# Reshaping a minibinder for gamma-glutamylaminecyclotransferase

The surface of gamma-glutamylaminecyclotransferase that concerns us is built mostly from loops, with stretches of helix and strand. It mixes acidic side chains with aromatic and aliphatic ones.

Target: MAHVFVYGTLKRGQPNHKVMLDGAHGSAVFRGRGRTAEPYPLVIAGEYNIPRLLQLPGRGRCVAGEIYEVDEKMLRFLDDFEGCPDLYQRTAVRVRVLEWEGGARPGDSLRCFVYSTATYAPEWVHLPYHDSYDSEGAHGLRYHPREAR

Starting 72-residue minibinder: MIERLARMSREQFARFLERAKELRRYLRERRRAGRLTGSERAQARFFLDSRALRSAVLRVARKHGIDASAFQ

Co-folded model of the target and the binder:
């Protein structure tokens, strides 16, 4: 079992959350909410307005997200879903726990896997830095690149 | 990876395609400058030079009605 921190489209209420619920991929159990203990840039970038966490610890904001406990099968699925290591990378970050469900709280923080990128266009560091992601948020940058046809 | 492209939903493929285009631009610039690292050389061979990847991307993009002319 491992802990995965999701901050983008995999969160509850976000466009890709359904992949976390599909038992064919393995097991993912919601455990709580937290924020990264260190700041990271969370930008919305590209033609399809995809949220990106950049591997620049100490820059940006402490990013809000959800903590899931996943089995080995789900972890392999998520690696594949995120195109690791080719497209994005799975690294470990410390997450400060803000809310916890379904058992004993693990303390004030824990290490979680997160999907991020060390490879990004230089201009991305000048985009607005977010502390949380909502595909329908005030930023106006809608995730779905094509609306209903 | 190539086998998975045909099984992706339209949204999954759009995400893959955008990221692949970003990586191709980055890798092309680094290769031209002679600065590819060891792991980047393998990425460059896959994303820039693989005919199988290019063919699969163009086929799947056509299926979903998505512009993938950057891979032509």
């Amino acid at each position: 079992m491992a802990h995965v921190f999701v901050y983008g489209t995999l969160k509850r209420g976000q466009p890709n959350h359904k992949v976390m619920l599909d038992g064919a991929h393995g097991s993912a159990v919601f455990r709580g909410r937290g924020r990264t203990a260190e700041p990271y840039p969370l930008v919305i970038a590209g033609e399809y307005n995809i949220p990106r966490l950049l591997q620049l610890p100490g820059r940006g904001r402490c990013v809000a997200g959800e903590i899931y406990e996943v089995d080995e099968k789900m972890l392999r699925f998520l690696d594949d879903f995120e195109g690791c290591p080719d497209l994005y990378q799975r690294t470990a970050v410390r997450v400060r726990v803000l809310e916890w469900e379904g058992g004993a709280r693990p303390g004030d923080s824990l290490r979680c896997f997160v999907y991020s990128t060390a490879t990004y266009a230089p201009e991305w560091v000048h985009l607005p830095y977010h502390d949380s992601y909502d595909s329908e948020g005030a930023h106006g940058l809608r995730y779905h690149p094509r609306e209903a046809r | 990876m190539i086998e998975r492209l045909a099984r992706m939903s339209r949204e999954q493929f759009a995400r893959f395609l955008e990221r692949a285009k970003e990586l191709r631009r980055y890798l092309r610039e680094r290769r031209r400058a002679g600065r590819l690292t060891g792991s980047e050389r393998a990425q460059a061979r896959f994303f820039l030079d693989s005919r199988a990847l290019r063919s699969a991307v163009l086929r799947v993009a056509r299926k979903h009605g998505i512009d993938a002319s950057a891979f032509q």

All structures and outcomes here come from computation, with nothing measured at the bench. Each variant is built on the current lead, initially the starting design, which cannot be placed reliably on the target.

## R15H+L23Y+H64M

Where does R15H+L23Y+H64M land relative to the current lead?

Result: Below it, by prediction. These changes in helices 2 and 4 leave the placement uncertain, so contacts cannot explain the drop.

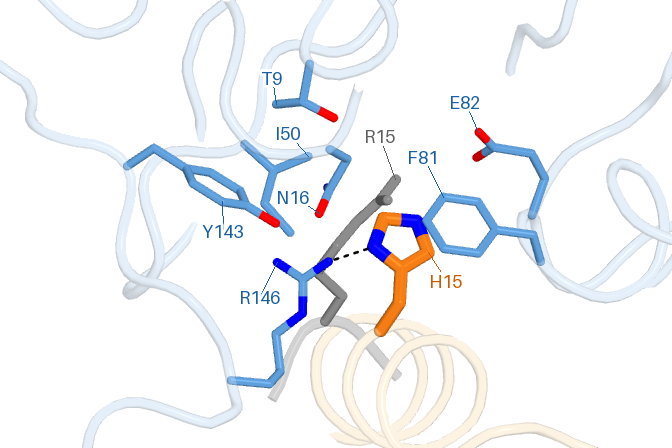
R15H near target Phe81 and Glu82, with the old side chain gray, the new one orange and target residues blue. In every panel, a dashed line is a polar contact in that particular model; the discussion ignores those that don't recur across predictions.

## R10W+E18N+R19Y

What does R10W+E18N+R19Y do to the interaction?

Result: It loosens the predicted interaction. Helix 2 gains aromatic rings, but no dependable binding mode emerges.

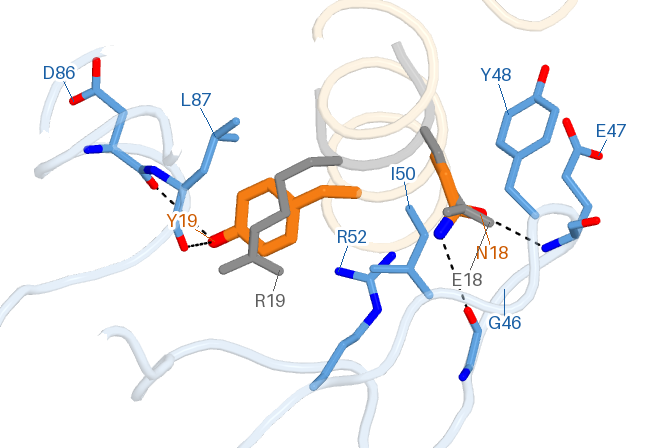
E18N and R19Y with target Tyr48, Ile50 and Arg52.

## E18Q

Does E18Q tend to improve or spoil binding?

Result: It tends to spoil modelled binding. Helix 2 loses a negative charge, though without a trustworthy complex the cause is unclear.

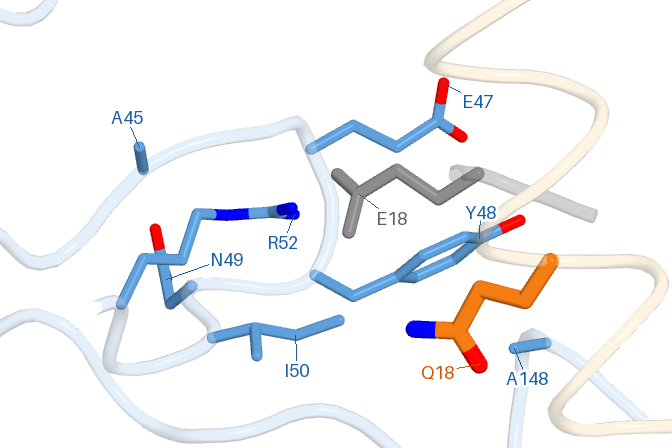
E18Q with target Glu47, Tyr48 and Arg52.

## R4H+R10E+G65D

Would R4H+R10E+G65D count as affinity-maturing?

Result: No, it erodes predicted affinity. The changes span helix 1, helix 2 and a loop, again with no reliable contacts to interpret.

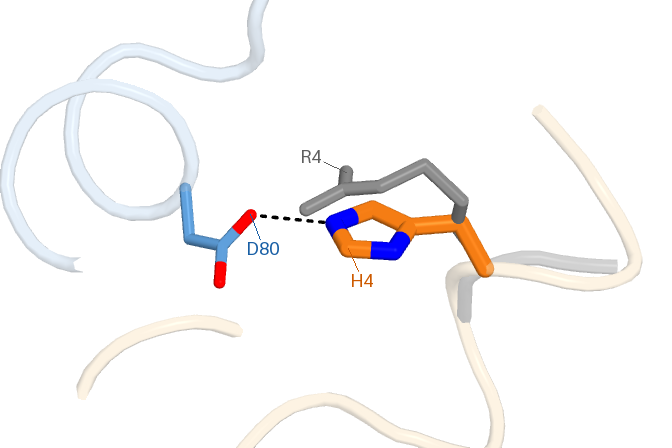
R4H near target Asp80, with the old binder laid onto the new pose.

## R15Y+E18M+Y26H

Does R15Y+E18M+Y26H outperform the current lead?

Result: Yes, by a wide predicted margin, and all three changes carry forward. Helix 2 now has a defined seat. Its Tyr15 rests against target Ile50 and Phe81 and hydrogen-bonds to Glu82. Binder Met18 nestles among target Tyr48, Ile50, Tyr143, His144 and Pro145, while binder His26 only grazes the target's Thr119 to Pro122 stretch.

Replacing charges with greasier side chains plausibly suits these nonpolar patches, although no single change can take the credit.

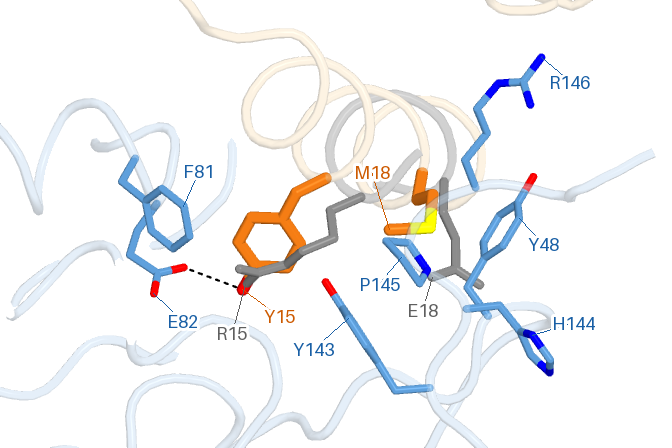
E18M and R15Y with target Tyr48, Phe81, Glu82 and Pro145.

## F16A+Q43H+G65Y

Where does F16A+Q43H+G65Y land against the current lead?

Result: Far below it in the prediction, and the placement becomes uncertain. Binder Phe16 had leaned on target Leu87, and Gln43 in helix 3 had hydrogen-bonded to target Thr119 and the Asp86 backbone. Either loss could matter, as could replacing the flexible loop glycine.

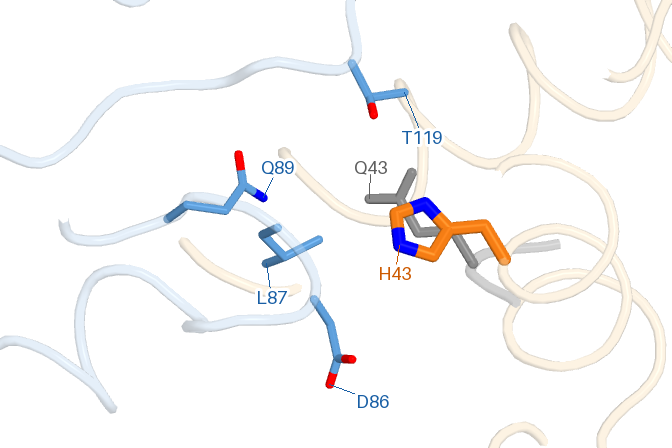
Q43H with target Asp86 and Thr119.

## S39R

What does S39R do to the interaction?

Result: It tightens the modelled interaction and is kept. In helix 3, Ser39 had no lasting partner, whereas Arg39 lies against target Gln89 and Ala118. With no salt bridge in evidence, the benefit probably comes from reach.

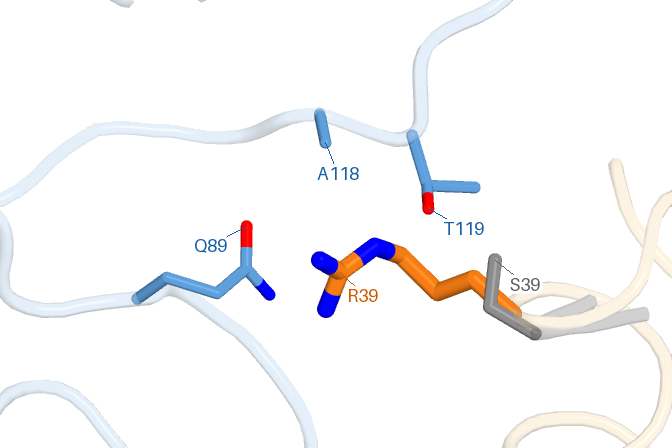
S39R with target Gln89, Ala118 and Thr119.

## Y15T

Is Y15T likely to improve or spoil binding?

Result: It is predicted to spoil it. Binder Tyr15 engaged target Phe81 and Glu82, but threonine holds no consistent contact and the binder sits differently. It seems too short to stand in.

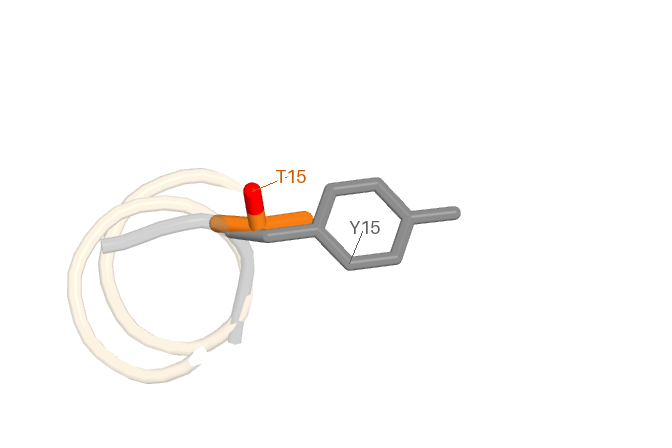
Y15T, with the old binder laid onto the new pose.

## A14E+R19N+K21I

Would A14E+R19N+K21I mature affinity?

Result: No, computed affinity falls sharply. On helix 2, Glu14 brings a like charge near target Glu147. Binder Asn19 hydrogen-bonds to target Tyr88 but forfeits arginine's salt bridge to Glu82. Binder Ile21 touches target Arg146 in place of lysine's hydrogen bond to Tyr48. Any of these could contribute.

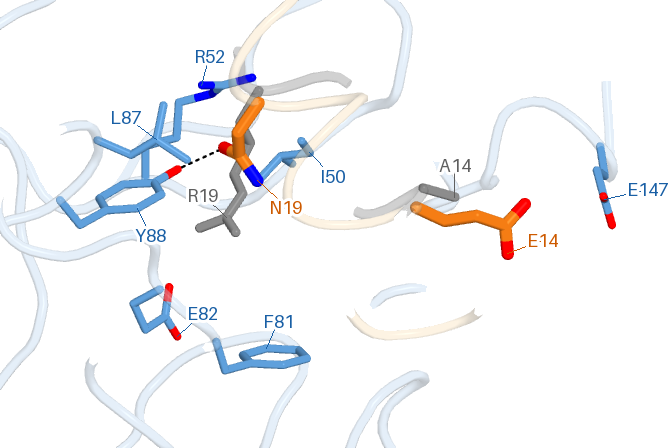
R19N and A14E with target Glu82, Tyr88 and Glu147.

## R19N

Does R19N alone outperform the current lead?

Result: No, it is predicted to underperform badly. Binder Arg19 touched target Ile50, paired with Glu82 and hydrogen-bonded to the Phe81 backbone. Asparagine bonds to target Arg52 and Tyr88 instead, and binder Leu23 and Glu40 lose contacts. With these neighbors, the exchange appears to be a poor one.

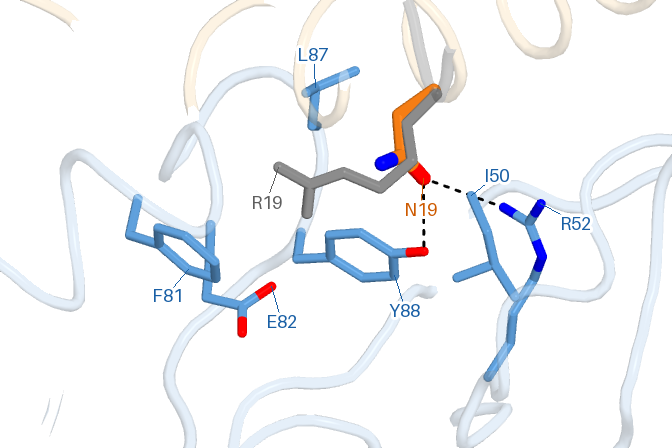
R19N with target Arg52, Glu82 and Tyr88.

## M18R+R39Q+E40D

Where does M18R+R39Q+E40D stand beside the current lead?

Result: Far below it, as modelled. Binder Arg18 keeps target Tyr48 but loses Ile50 and Pro145, suggesting that charge suits this patch poorly. In helix 3, Gln39 merely brushes the surface arginine covered, while Asp40 gains a hydrogen bond to target Thr119.

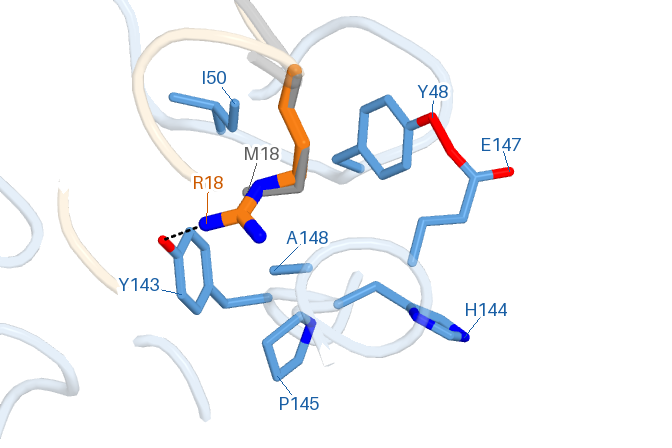
M18R with target Tyr48, Ile50 and Pro145.

## Y15L

How does Y15L affect the interaction?

Result: It greatly loosens the predicted interaction. Leucine still meets target Phe81 but cannot hydrogen-bond to Glu82, and binder Lys21 and Glu22 lose contacts with target Tyr48. Nonpolar bulk alone apparently cannot replace tyrosine's ring and hydroxyl.

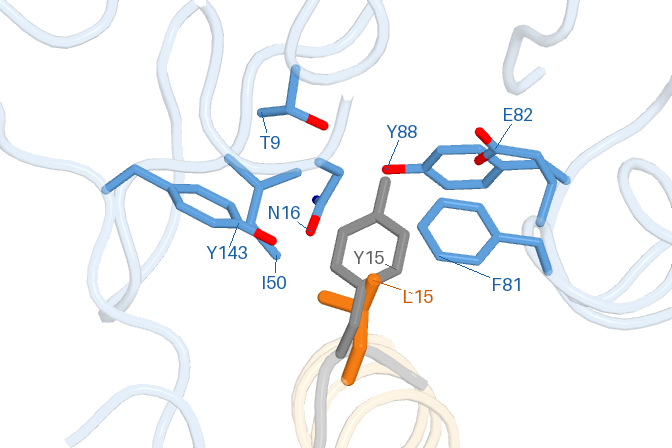
Y15L with target Phe81 and Glu82.

## M1R+E22A+L27P

Does M1R+E22A+L27P tend to help or spoil binding?

Result: It severely spoils predicted binding, leaving no dependable placement. Binder Met1 had covered target Gly83 and Asp86, and binder Glu22 had formed a salt bridge with target Arg52. Proline may also distort helix 2, even though the leucine it replaces had no regular target partner.

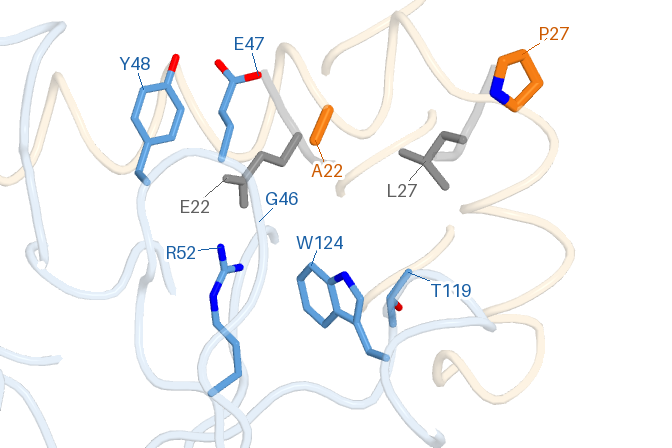
E22A and L27P with target Tyr48, Arg52 and Thr119, the variant laid onto the earlier design's pose.

## R19E

Is R19E an affinity-maturing change?

Result: No, expected affinity drops steeply. Binder Glu19 pairs with target Arg52 instead of Glu82. Binder Tyr15 also loses its hydrogen bond, and binder Glu22 sits near the target's acidic Glu47. The new salt bridge seems unable to offset this wider disturbance.

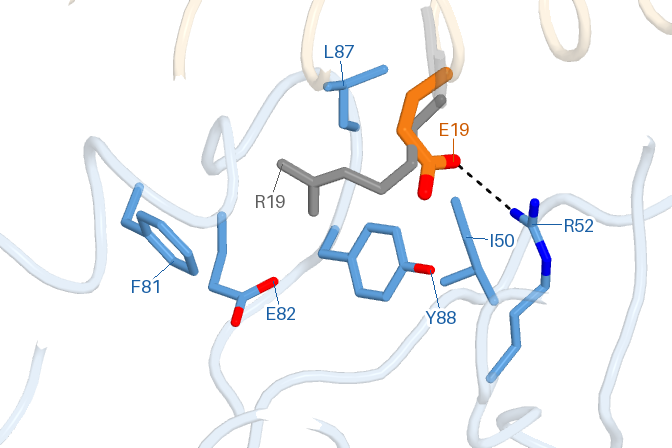
R19E with target Arg52 and Glu82.

## R4K+M18K+A20M

Does R4K+M18K+A20M outperform the current lead?

Result: No, it underperforms in the prediction. The binder shifts, and none of the new side chains holds on to the target. Gone are the salt bridge from Arg4 in helix 1 to target Asp80 and the nonpolar contacts of binder Met18.

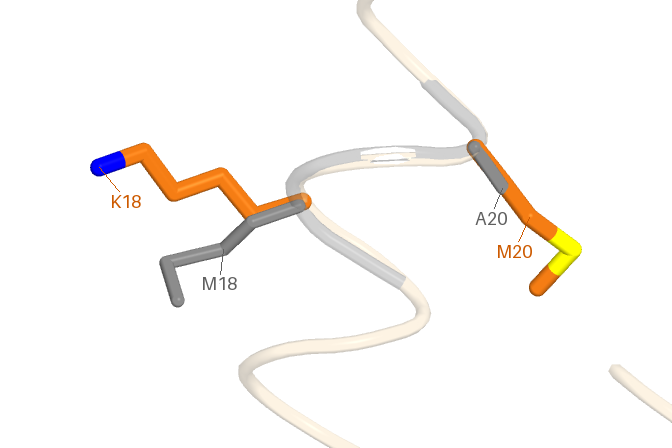
M18K and A20M, with the old binder laid onto the new pose.

## Y15V+F16W+R19H

Where does Y15V+F16W+R19H land relative to the current lead?

Result: Far below it, by computation, with no settled binding mode. The replaced helix 2 residues together covered target Phe81, Glu82 and Leu87, so reshaping them all probably disrupts the center of the interface.

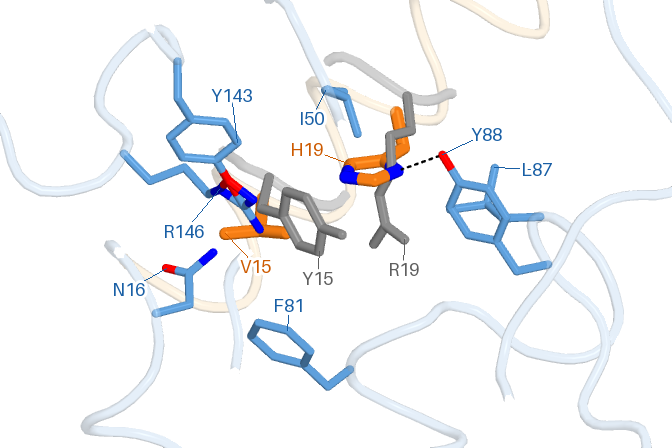
R19H and Y15V with target Phe81, Leu87 and Tyr88.

## M1I+M8K+E22L

What does M1I+M8K+E22L do to the interaction?

Result: It weakens the modelled interaction dramatically, and the placement turns unreliable. Binder Leu22 cannot reproduce glutamate's salt bridge to target Arg52. The loop changes may contribute too, although binder Met8 only skimmed target Asp80.

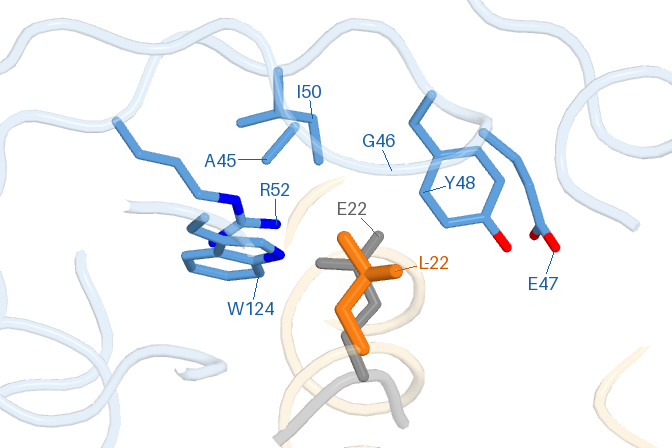
E22L with target Tyr48 and Arg52.

## R19N+E22D+F46L

Does R19N+E22D+F46L tend to improve or spoil binding?

Result: It tends to improve predicted binding and becomes the current lead. Binder Asn19 again hydrogen-bonds to target Arg52 and Tyr88. The binder's shorter Asp22 keeps the salt bridge to target Arg52, touches Gly46 and bonds to the Glu47 backbone, despite that residue's like charge. In helix 3, Leu46 preserves phenylalanine's contact with target Asp86. Elsewhere, binder Arg7 gains a salt bridge to target Asp80.

R19N alone was very costly, so its companions make the difference. Perhaps the two shorter side chains fit together around target Arg52, but the effects of E22D and F46L cannot be separated.

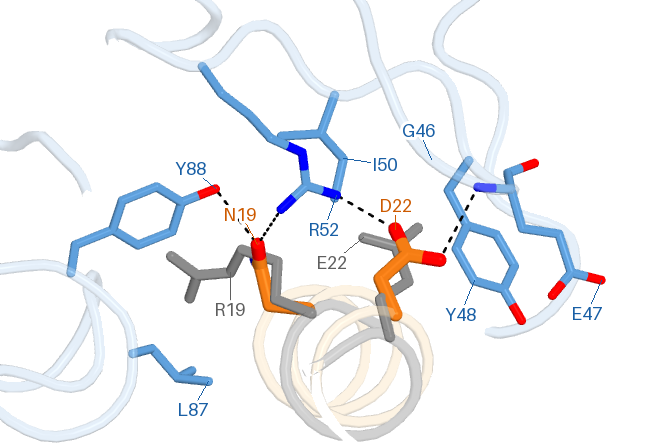
R19N and E22D with target Glu47, Arg52 and Tyr88.

## Y15H+M18K+D22K

Would Y15H+M18K+D22K count as affinity-maturing?

Result: No, it heavily erodes predicted affinity. The binder moves, and all three helix 2 positions disengage. Lysine is probably a poor match both for the patch around target Pro145 and for the target's positive Arg52.

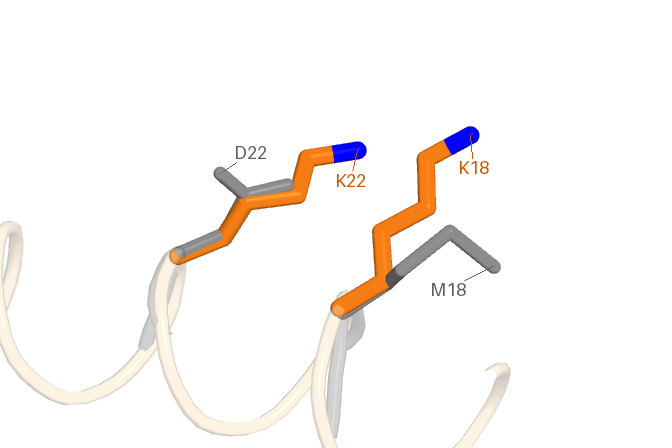
D22K and M18K, with the old binder laid onto the new pose.

## What this target wants

The best design carries R15Y+E18M+R19N+E22D+Y26H+S39R+F46L. It has a confidently modelled interface and is predicted to bind far better than the start.

Final sequence: MIERLARMSREQFAYFLMNAKDLRRHLRERRRAGRLTGRERAQARLFLDSRALRSAVLRVARKHGIDASAFQ

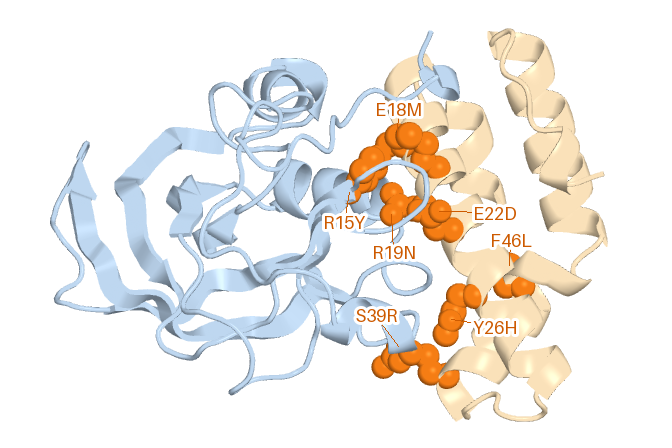
The final complex, with the target pale blue, the binder pale orange and side chains that differ from the start as orange spheres.

The predictions favor an interface centered on binder helix 2. Position 15 does best as tyrosine, with its ring against target Phe81 and a hydrogen bond to Glu82. Position 18 suits a flexible, nonpolar methionine beside target Tyr48 and Pro145, and position 22 an acid facing target Arg52. Position 19 depends on context: arginine is preferred alongside binder Glu22 and Phe46, while asparagine works with Asp22 and Leu46.

Around that core, the models favor a long arginine at binder position 39. They also retain binder Phe16 against target Leu87, binder Gln43 bonded to target Thr119, and helix 1 arginines paired with target Asp80, though none of these is tested alone.

The predictions argue against smaller side chains at binder position 15 and, from combined changes only, against positive charge at 18 or losing the acid at 22. They also favor judging changes together, since one that is costly alone can belong to the best combination.